# Side-chain preferences at a nanobody interface with a STAS domain

The surface covered by the binder was largely helical, with a hydrophobic centre of leucine and valine side chains and a rim of polar and charged residues. It belonged to a STAS domain-containing protein from Sphingomonadales, and the binder was a 118-residue nanobody.

Target sequence: MPNLSDPVADDRSLTLPPHGTTVTAEDLRVRLVLASDFDGVMEVDAGAVESVGQAVLQLLVAAKAEADAQGQSFVIRNPSPAFVDRVTACGLAPAIGLSVEKDLLS

Starting nanobody sequence: EVQLVESGGRLVRTGGSLRLSCAASGSISSIFMMGWFRQAPGKEREVVALILVDSGITWHADFVKGRFTISRDNAKNTVYLQMNSLKPEDTAVYYCAAFDSDTFSRYWGQGTQVTVSS

Modelled complex:
Amino acid sequence: MPNLSDPVADDRSLTLPPHGTTVTAEDLRVRLVLASDFDGVMEVDAGAVESVGQAVLQLLVAAKAEADAQGQSFVIRNPSPAFVDRVTACGLAPAIGLSVEKDLLS
Amino acid sequence: EVQLVESGGRLVRTGGSLRLSCAASGSISSIFMMGWFRQAPGKEREVVALILVDSGITWHADFVKGRFTISRDNAKNTVYLQMNSLKPEDTAVYYCAAFDSDTFSRYWGQGTQVTVSS
């Protein structure tokens, strides 16, 4: 169960919590499955993220892969510095739909 | 400790095919994802394809979609990259990677050179 209220989001928009857990990842997977049935754009807000663990990372890779297979869009919005740093250090930005320009200082 | 051993890289002609293999050994019970990255001279290492160990879900970068296919043999802890319709732009050192949930670390193989001649 996520700690966050989602007052204006429809089923296709999710906000990641600061620290993902296995329970959080399972809840997000359910929401992503429901959203994929609508033939729309899946958006995930990563602005509050303070750490990225295995469970959330696996979920995002799976969600991107499923969206690609169905010809749907998958977008990460407002990626926090912590999210960007971790994902970029792992080399996984394209795999989770994170659009970041390469920084000359990276 | 996780060891990754790649094999299969060689010189091939444009339009040709090649299959890369990566055998994983050691303390692999906490590996949750494996994949292939590549690095061309003067460029950053980039992700090519990934496979999730638990679910078997695969992901492929747009620049290889329809041409490359990642797969995994669970019994042998081996991942493969089938590379078809090769282009000179695919010339790079290809690295196997494994992602470990316990150490939050990536493991790399030593790489295998793929060269595609025009």

All structures and effects on binding were computed from predicted complexes, and none was measured. Residues are numbered sequentially along each chain, without an antibody numbering scheme.

In the starting model, binder M33, L50, L52 and F99 covered the patch formed by target V61 and L92, while framework residues F37 and V47 met target G91 and P94. Each step introduced one or more substitutions into the current lead, the best design up to that point.

## CDR2 and the helical face

The first step was L52I, at a CDR2 leucine that lay against target Q58, V61 and A62. Relative to the starting design, the variant was predicted to bind far worse. No reliable complex emerged, so its contacts could not be read. Isoleucine is as hydrophobic as leucine but branches nearer the backbone, which suggests that shape mattered here.

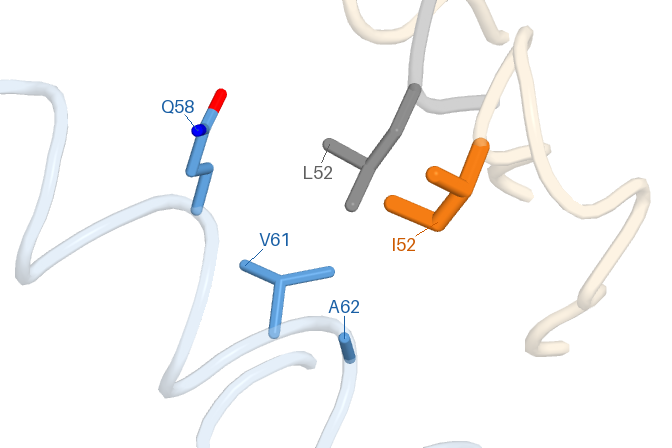
L52I beside target Q58, V61 and A62, with the old side chain in gray, the new one in orange and target residues in blue. Only one of the repeated predictions is pictured each time, with dashes for its possible hydrogen bonds; the text counts only contacts that most of the models share.

I57F/W59V/F104T altered two CDR2 residues and one in CDR3. Binder I57 had touched target A62, W59 had covered target A65, P94 and A95, and F104 had met target V52 and R86. In the prediction, this mutant looked like a large setback. It had no dependable binding orientation, and the loss could not be assigned to one substitution.

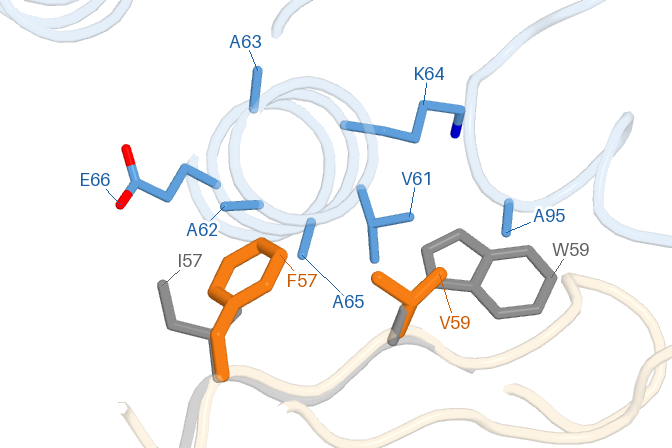
W59V and I57F, laid onto the earlier design's pose, near target A62, A65, E66 and A95.

W59V was then made alone, removing the indole that spanned target A65, P94 and A95. Edited this way, the binder was expected to hold the target far less strongly, and the starting design remained the current lead. The complex was again uncertain. Valine is probably too small to bridge these residues, a deficit that could account for the preceding result as well.

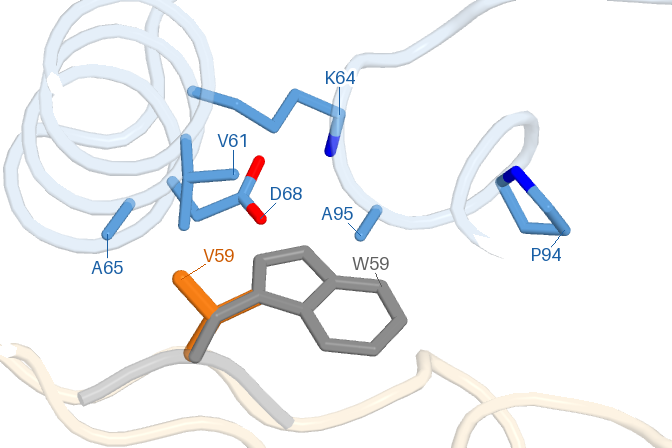
W59V among target K64, A65, D68, P94 and A95.

## The polar rim and adjoining core

F104D placed a carboxylate where the CDR3 phenylalanine had rested on target V52 and R86. Its predicted affinity exceeded that of the current lead, and it was carried forward. D104 formed a salt bridge with target R86 and lay against target Q54, hydrogen bonding to its backbone. These polar partners plausibly suited aspartate better than an aromatic ring, although binder F32 lost contact with target L57 and binder K65 lost its salt bridge to target D68.

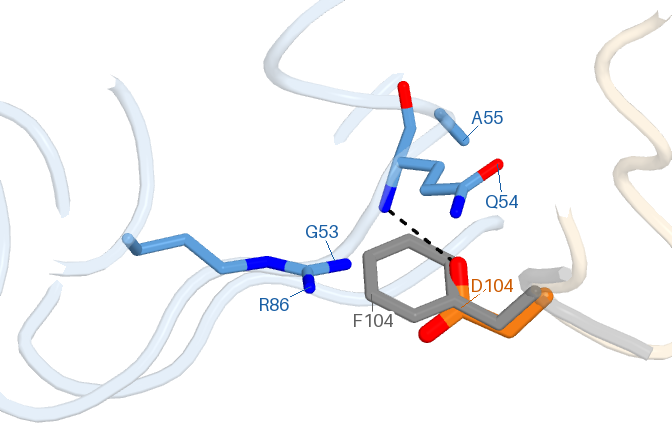
F104D near target Q54 and R86, with the old binder laid onto the new pose.

F32R/L52Y/I57N changed CDR1 and CDR2 together. In the current lead, F32 touched target Q54 and Q58, L52 touched target A62, and I57 touched target E66. When the variant was compared with that lead, its modelled binding was judged far worse. It could not be placed reliably on the target. Exchanging three nonpolar side chains for more polar ones may have disrupted packing along the helix.

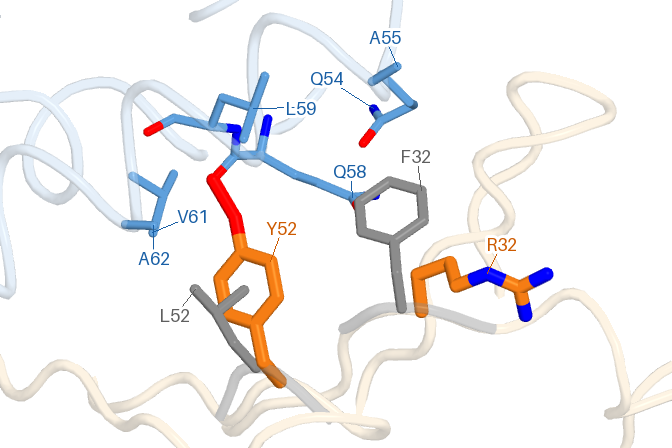
L52Y and F32R beside target Q54, Q58, V61 and A62.

R106I replaced a CDR3 arginine that lay against target C90 and hydrogen bonded to its backbone. Relative to the current lead, it was predicted to bind better, and it was retained. I106 kept the C90 contact without the hydrogen bond. Binder F99 also gained contact with target Q54, the backbone of binder D100 hydrogen bonded to that glutamine, and binder S101 reached target A55. The benefit may therefore have come from a resettling of CDR3.

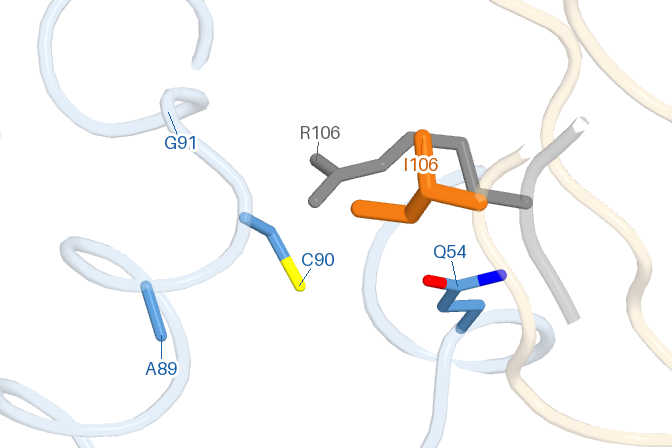
R106I near target Q54, A89, C90 and G91.

F99H altered the CDR3 ring lying between target Q54 and L92. In the model, the mutant looked like a large step backward. Histidine kept both contacts and added a hydrogen bond to Q54, but the backbones of binder D100 and S105 lost theirs to the same residue. A polar ring was probably a poor neighbour for target L92, and the new bond did not appear to compensate.

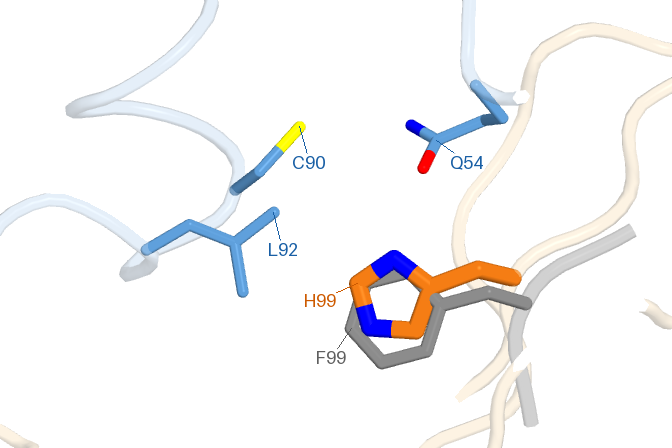
F99H with target Q54, C90 and L92.

M33K/L52T/D100N affected the methionine on target V61 and L92, the leucine then touching target Q58, and the aspartate whose backbone bonded to target Q54. With these substitutions, the binder was expected to bind far less strongly. No credible pose was obtained. Burying a lysine in the hydrophobic centre was one likely cost, although M33K was never examined alone.

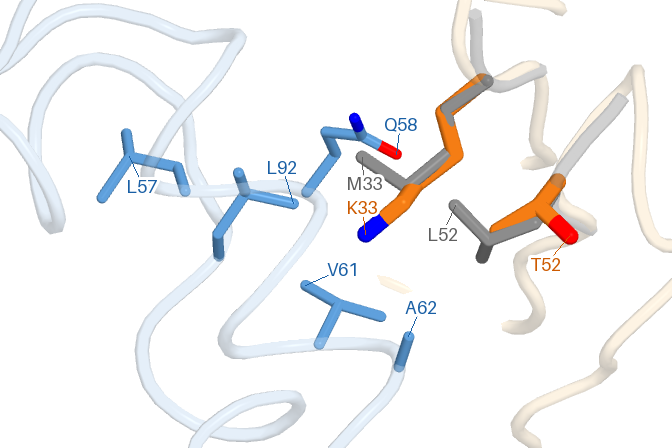
M33K and L52T, laid onto the earlier design's pose, near target Q58, V61 and L92.

D104S/S105R/I106T rewrote three consecutive CDR3 residues. D104 had paired with target R86, touched target G53 and bonded to the backbone of target Q54. The S105 backbone had also bonded to Q54, and I106 had rested on target C90. The computed affinity exceeded that of the current lead, which this variant replaced.

S104 and T106 only grazed target R86 and C90, respectively, and R105 had no persistent partner, so their own contacts did not explain the gain. Elsewhere, binder F32 regained target L57 and binder W59 hydrogen bonded to target D68. Against this, binder D62 approached the like charge of D68, binder I57 left target E66, and binder F99 and D100 lost their interactions with target Q54. A broader shift of the interface may have been responsible.

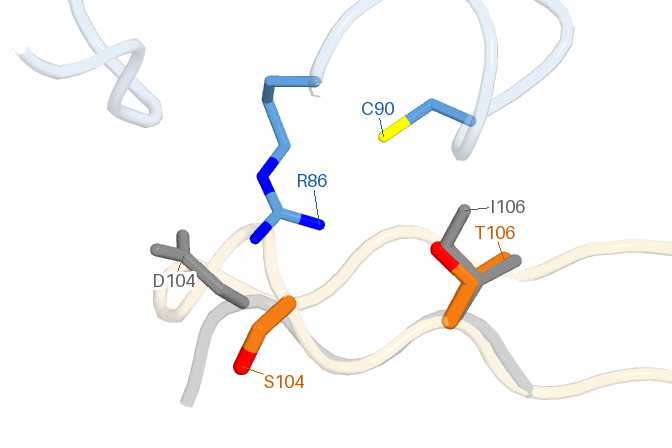
D104S and I106T near target R86 and C90, with the old binder laid onto the new pose.

## CDR1, CDR3 and the flanking contacts

F32G/S101D/T103S removed the ring that covered target Q54, L57 and Q58 and changed the serine beside Q54. It also replaced a threonine that touched target G53 and L57, hydrogen bonded to the backbone of target V52, and bonded through its own backbone to target R86. The variant's predicted binding was judged worse than that of the current lead. D101 met target A55 and hydrogen bonded to Q58, but G32 scarcely reached Q58 and S103 made no lasting contact. Losses at positions 32 and 103 plausibly outweighed the new bond.

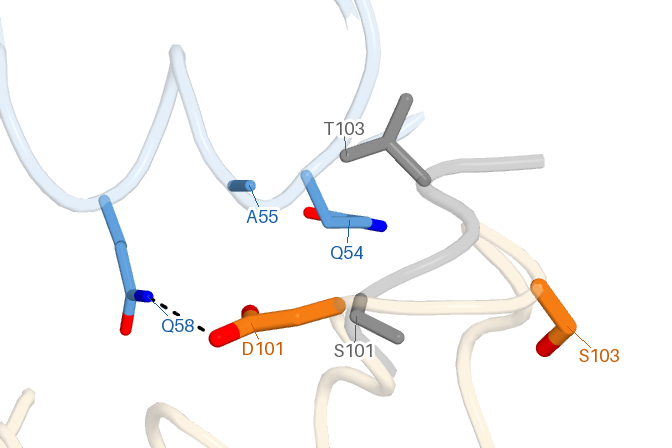
T103S and S101D near target Q54, A55 and Q58, with the old binder laid onto the new pose.

F32H/L52I/T106A changed the same phenylalanine, the leucine on target Q58, V61 and A62, and the threonine that grazed target C90. Relative to the current lead, it was predicted to bind worse. H32 retained only Q58, I52 retained only A62, and A106 had no stable partner. Binder F99 also lost target L92. The reduced packing fitted a preference for leucine at position 52, although here isoleucine was compatible with a defined complex.

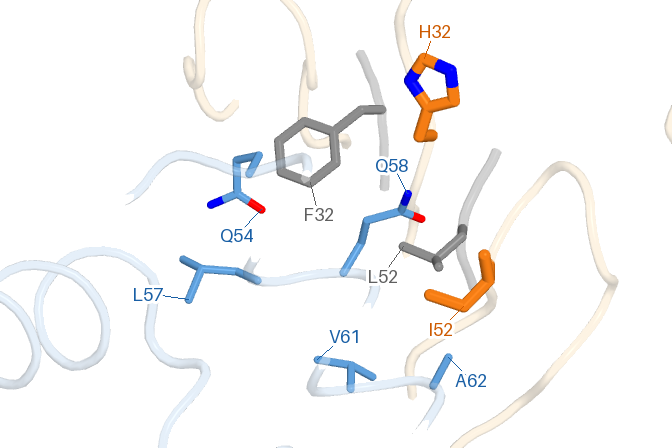
L52I and F32H beside target Q54, L57, Q58, V61 and A62.

W59I/S101N/S104T replaced the tryptophan that covered target K64, A65, P94 and A95 and hydrogen bonded to D68, along with the serines beside target Q54 and R86. As modelled, the mutant looked like a severe setback. Its position on the target was unresolved. Given the result for W59V, loss of the indole was the most plausible cause, though the other substitutions may have contributed.

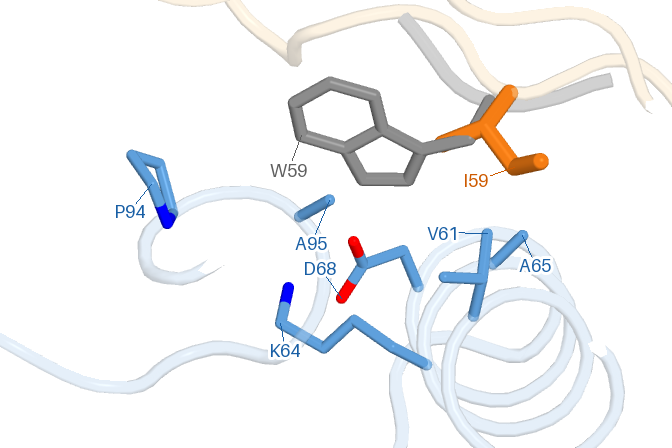
W59I among target K64, A65, D68, P94 and A95.

## The hydrophobic centre

F99Y added a hydroxyl to the ring that now sat on target C90 and L92. So edited, the binder was expected to bind far less strongly. Y99 stayed on L92 and hydrogen bonded to the C90 backbone, but binder F32 lost target L57, and binder W59 lost target A65 and its bond to D68. Accommodating the hydroxyl may have displaced the binder. As with histidine, a local hydrogen bond came with losses elsewhere.

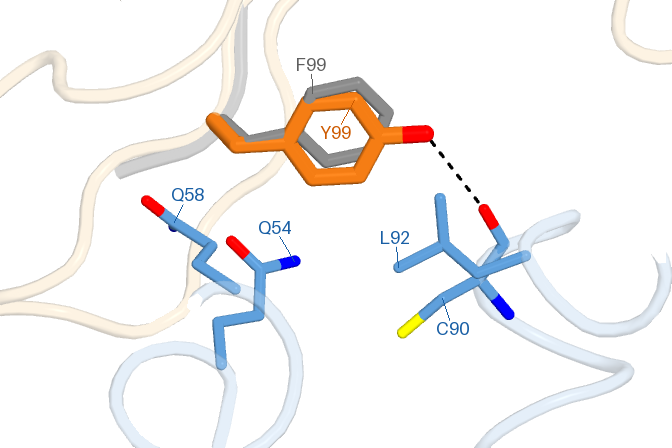
F99Y near target Q54, Q58, C90 and L92, with the old binder laid onto the new pose.

L50Y/L52F/F99D altered three central residues. L50 had contacted target V61 and L92, L52 had met target Q58, V61 and A62, and F99 had covered target C90 and L92. The predicted affinity trailed far behind that of the current lead. No trustworthy complex was available to interpret, but crowding by the larger rings and a charge beside L92 were both plausible penalties.

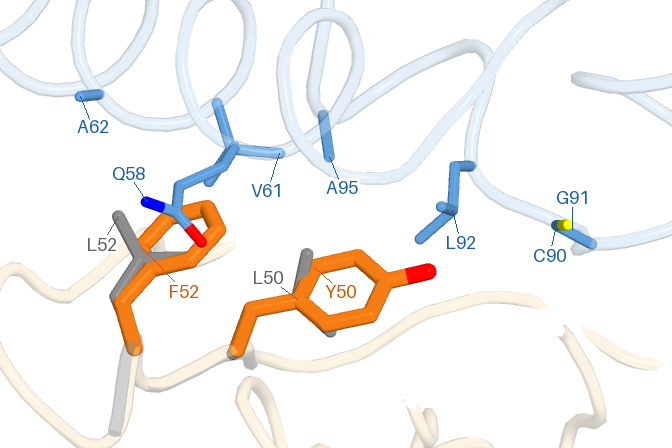
L50Y and L52F, laid onto the earlier design's pose, near target Q58, V61, A62 and L92.

## The glutamine edge

F32R/S101G/T103D changed the phenylalanine on target Q54, L57 and Q58, the serine beside Q54, and the threonine engaging target V52, G53, L57 and R86. Against the current lead, its computed binding was judged worse. All three new residues made only glancing contacts: R32 with target Q58, G101 with target T22, A55 and Q58, and D103 with T22 and Q54. New hydrogen bonds from the backbones of binder D100 and R105, to Q58 and Q54 respectively, apparently did not replace the lost packing.

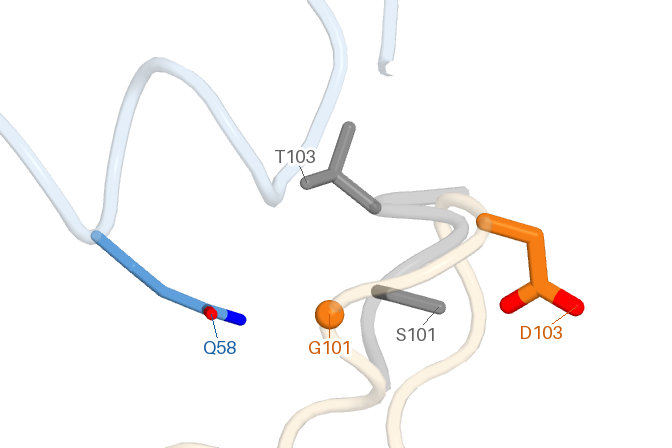
T103D and S101G near target Q58, with the old binder laid onto the new pose.

F32Y changed only the CDR1 ring on target Q54, L57 and Q58. Relative to the current lead, it was predicted to bind far worse. Y32 kept only Q58, and binder W59 lost its interactions with target A65 and D68, although binder F99 and T106 gained contacts with Q54. The hydroxyl may have kept the ring from settling against the nonpolar L57, with effects that spread across the interface.

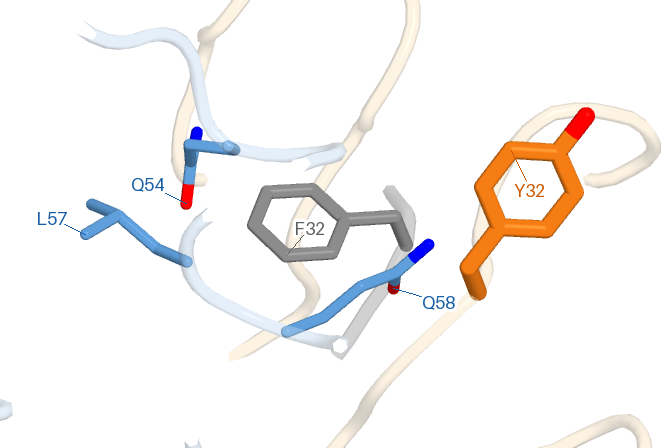
F32Y beside target Q54, L57 and Q58.

## The interface as a whole

The best design overall came from the D104S/S105R/I106T step and differed from the start by F104S/S105R/R106T. It was predicted to bind far better than the starting nanobody, and its interface was modelled with confidence.

Final nanobody sequence: EVQLVESGGRLVRTGGSLRLSCAASGSISSIFMMGWFRQAPGKEREVVALILVDSGITWHADFVKGRFTISRDNAKNTVYLQMNSLKPEDTAVYYCAAFDSDTSRTYWGQGTQVTVSS

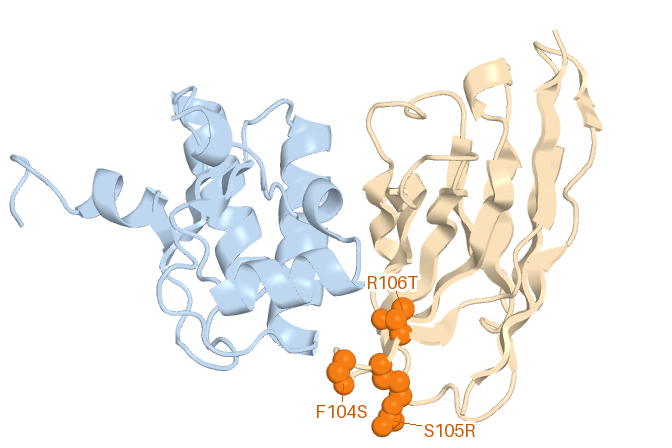
The whole final complex, with the target in pale blue, the binder in pale orange and side chains that differ from the start as orange spheres.

The predictions favored a binder that covered target V61 and L92 with nonpolar side chains, here M33, L50, L52 and F99. They also favored phenylalanine at binder position 32, against target Q54, L57 and Q58, and tryptophan at 59, spanning target A65, P94 and A95. Single substitutions supported the preferences at 32, 52, 59 and 99. The cases for binder M33, L50 and I57, and for the hydrogen-bonding T103, rested on contacts and combined substitutions.

Binder positions 104 to 106 offered room for change. Small polar residues at 104 and isoleucine or threonine at 106 featured in the favored designs, and a salt bridge to target R86 was dispensable. The predictions argued against shrinking W59, moving the branch point of L52, or replacing F32 or F99 with a more polar ring, and less directly against placing charge in the centre. They generally favored preserving the fit of the hydrophobic side chains over adding a hydrogen bond that disturbed it.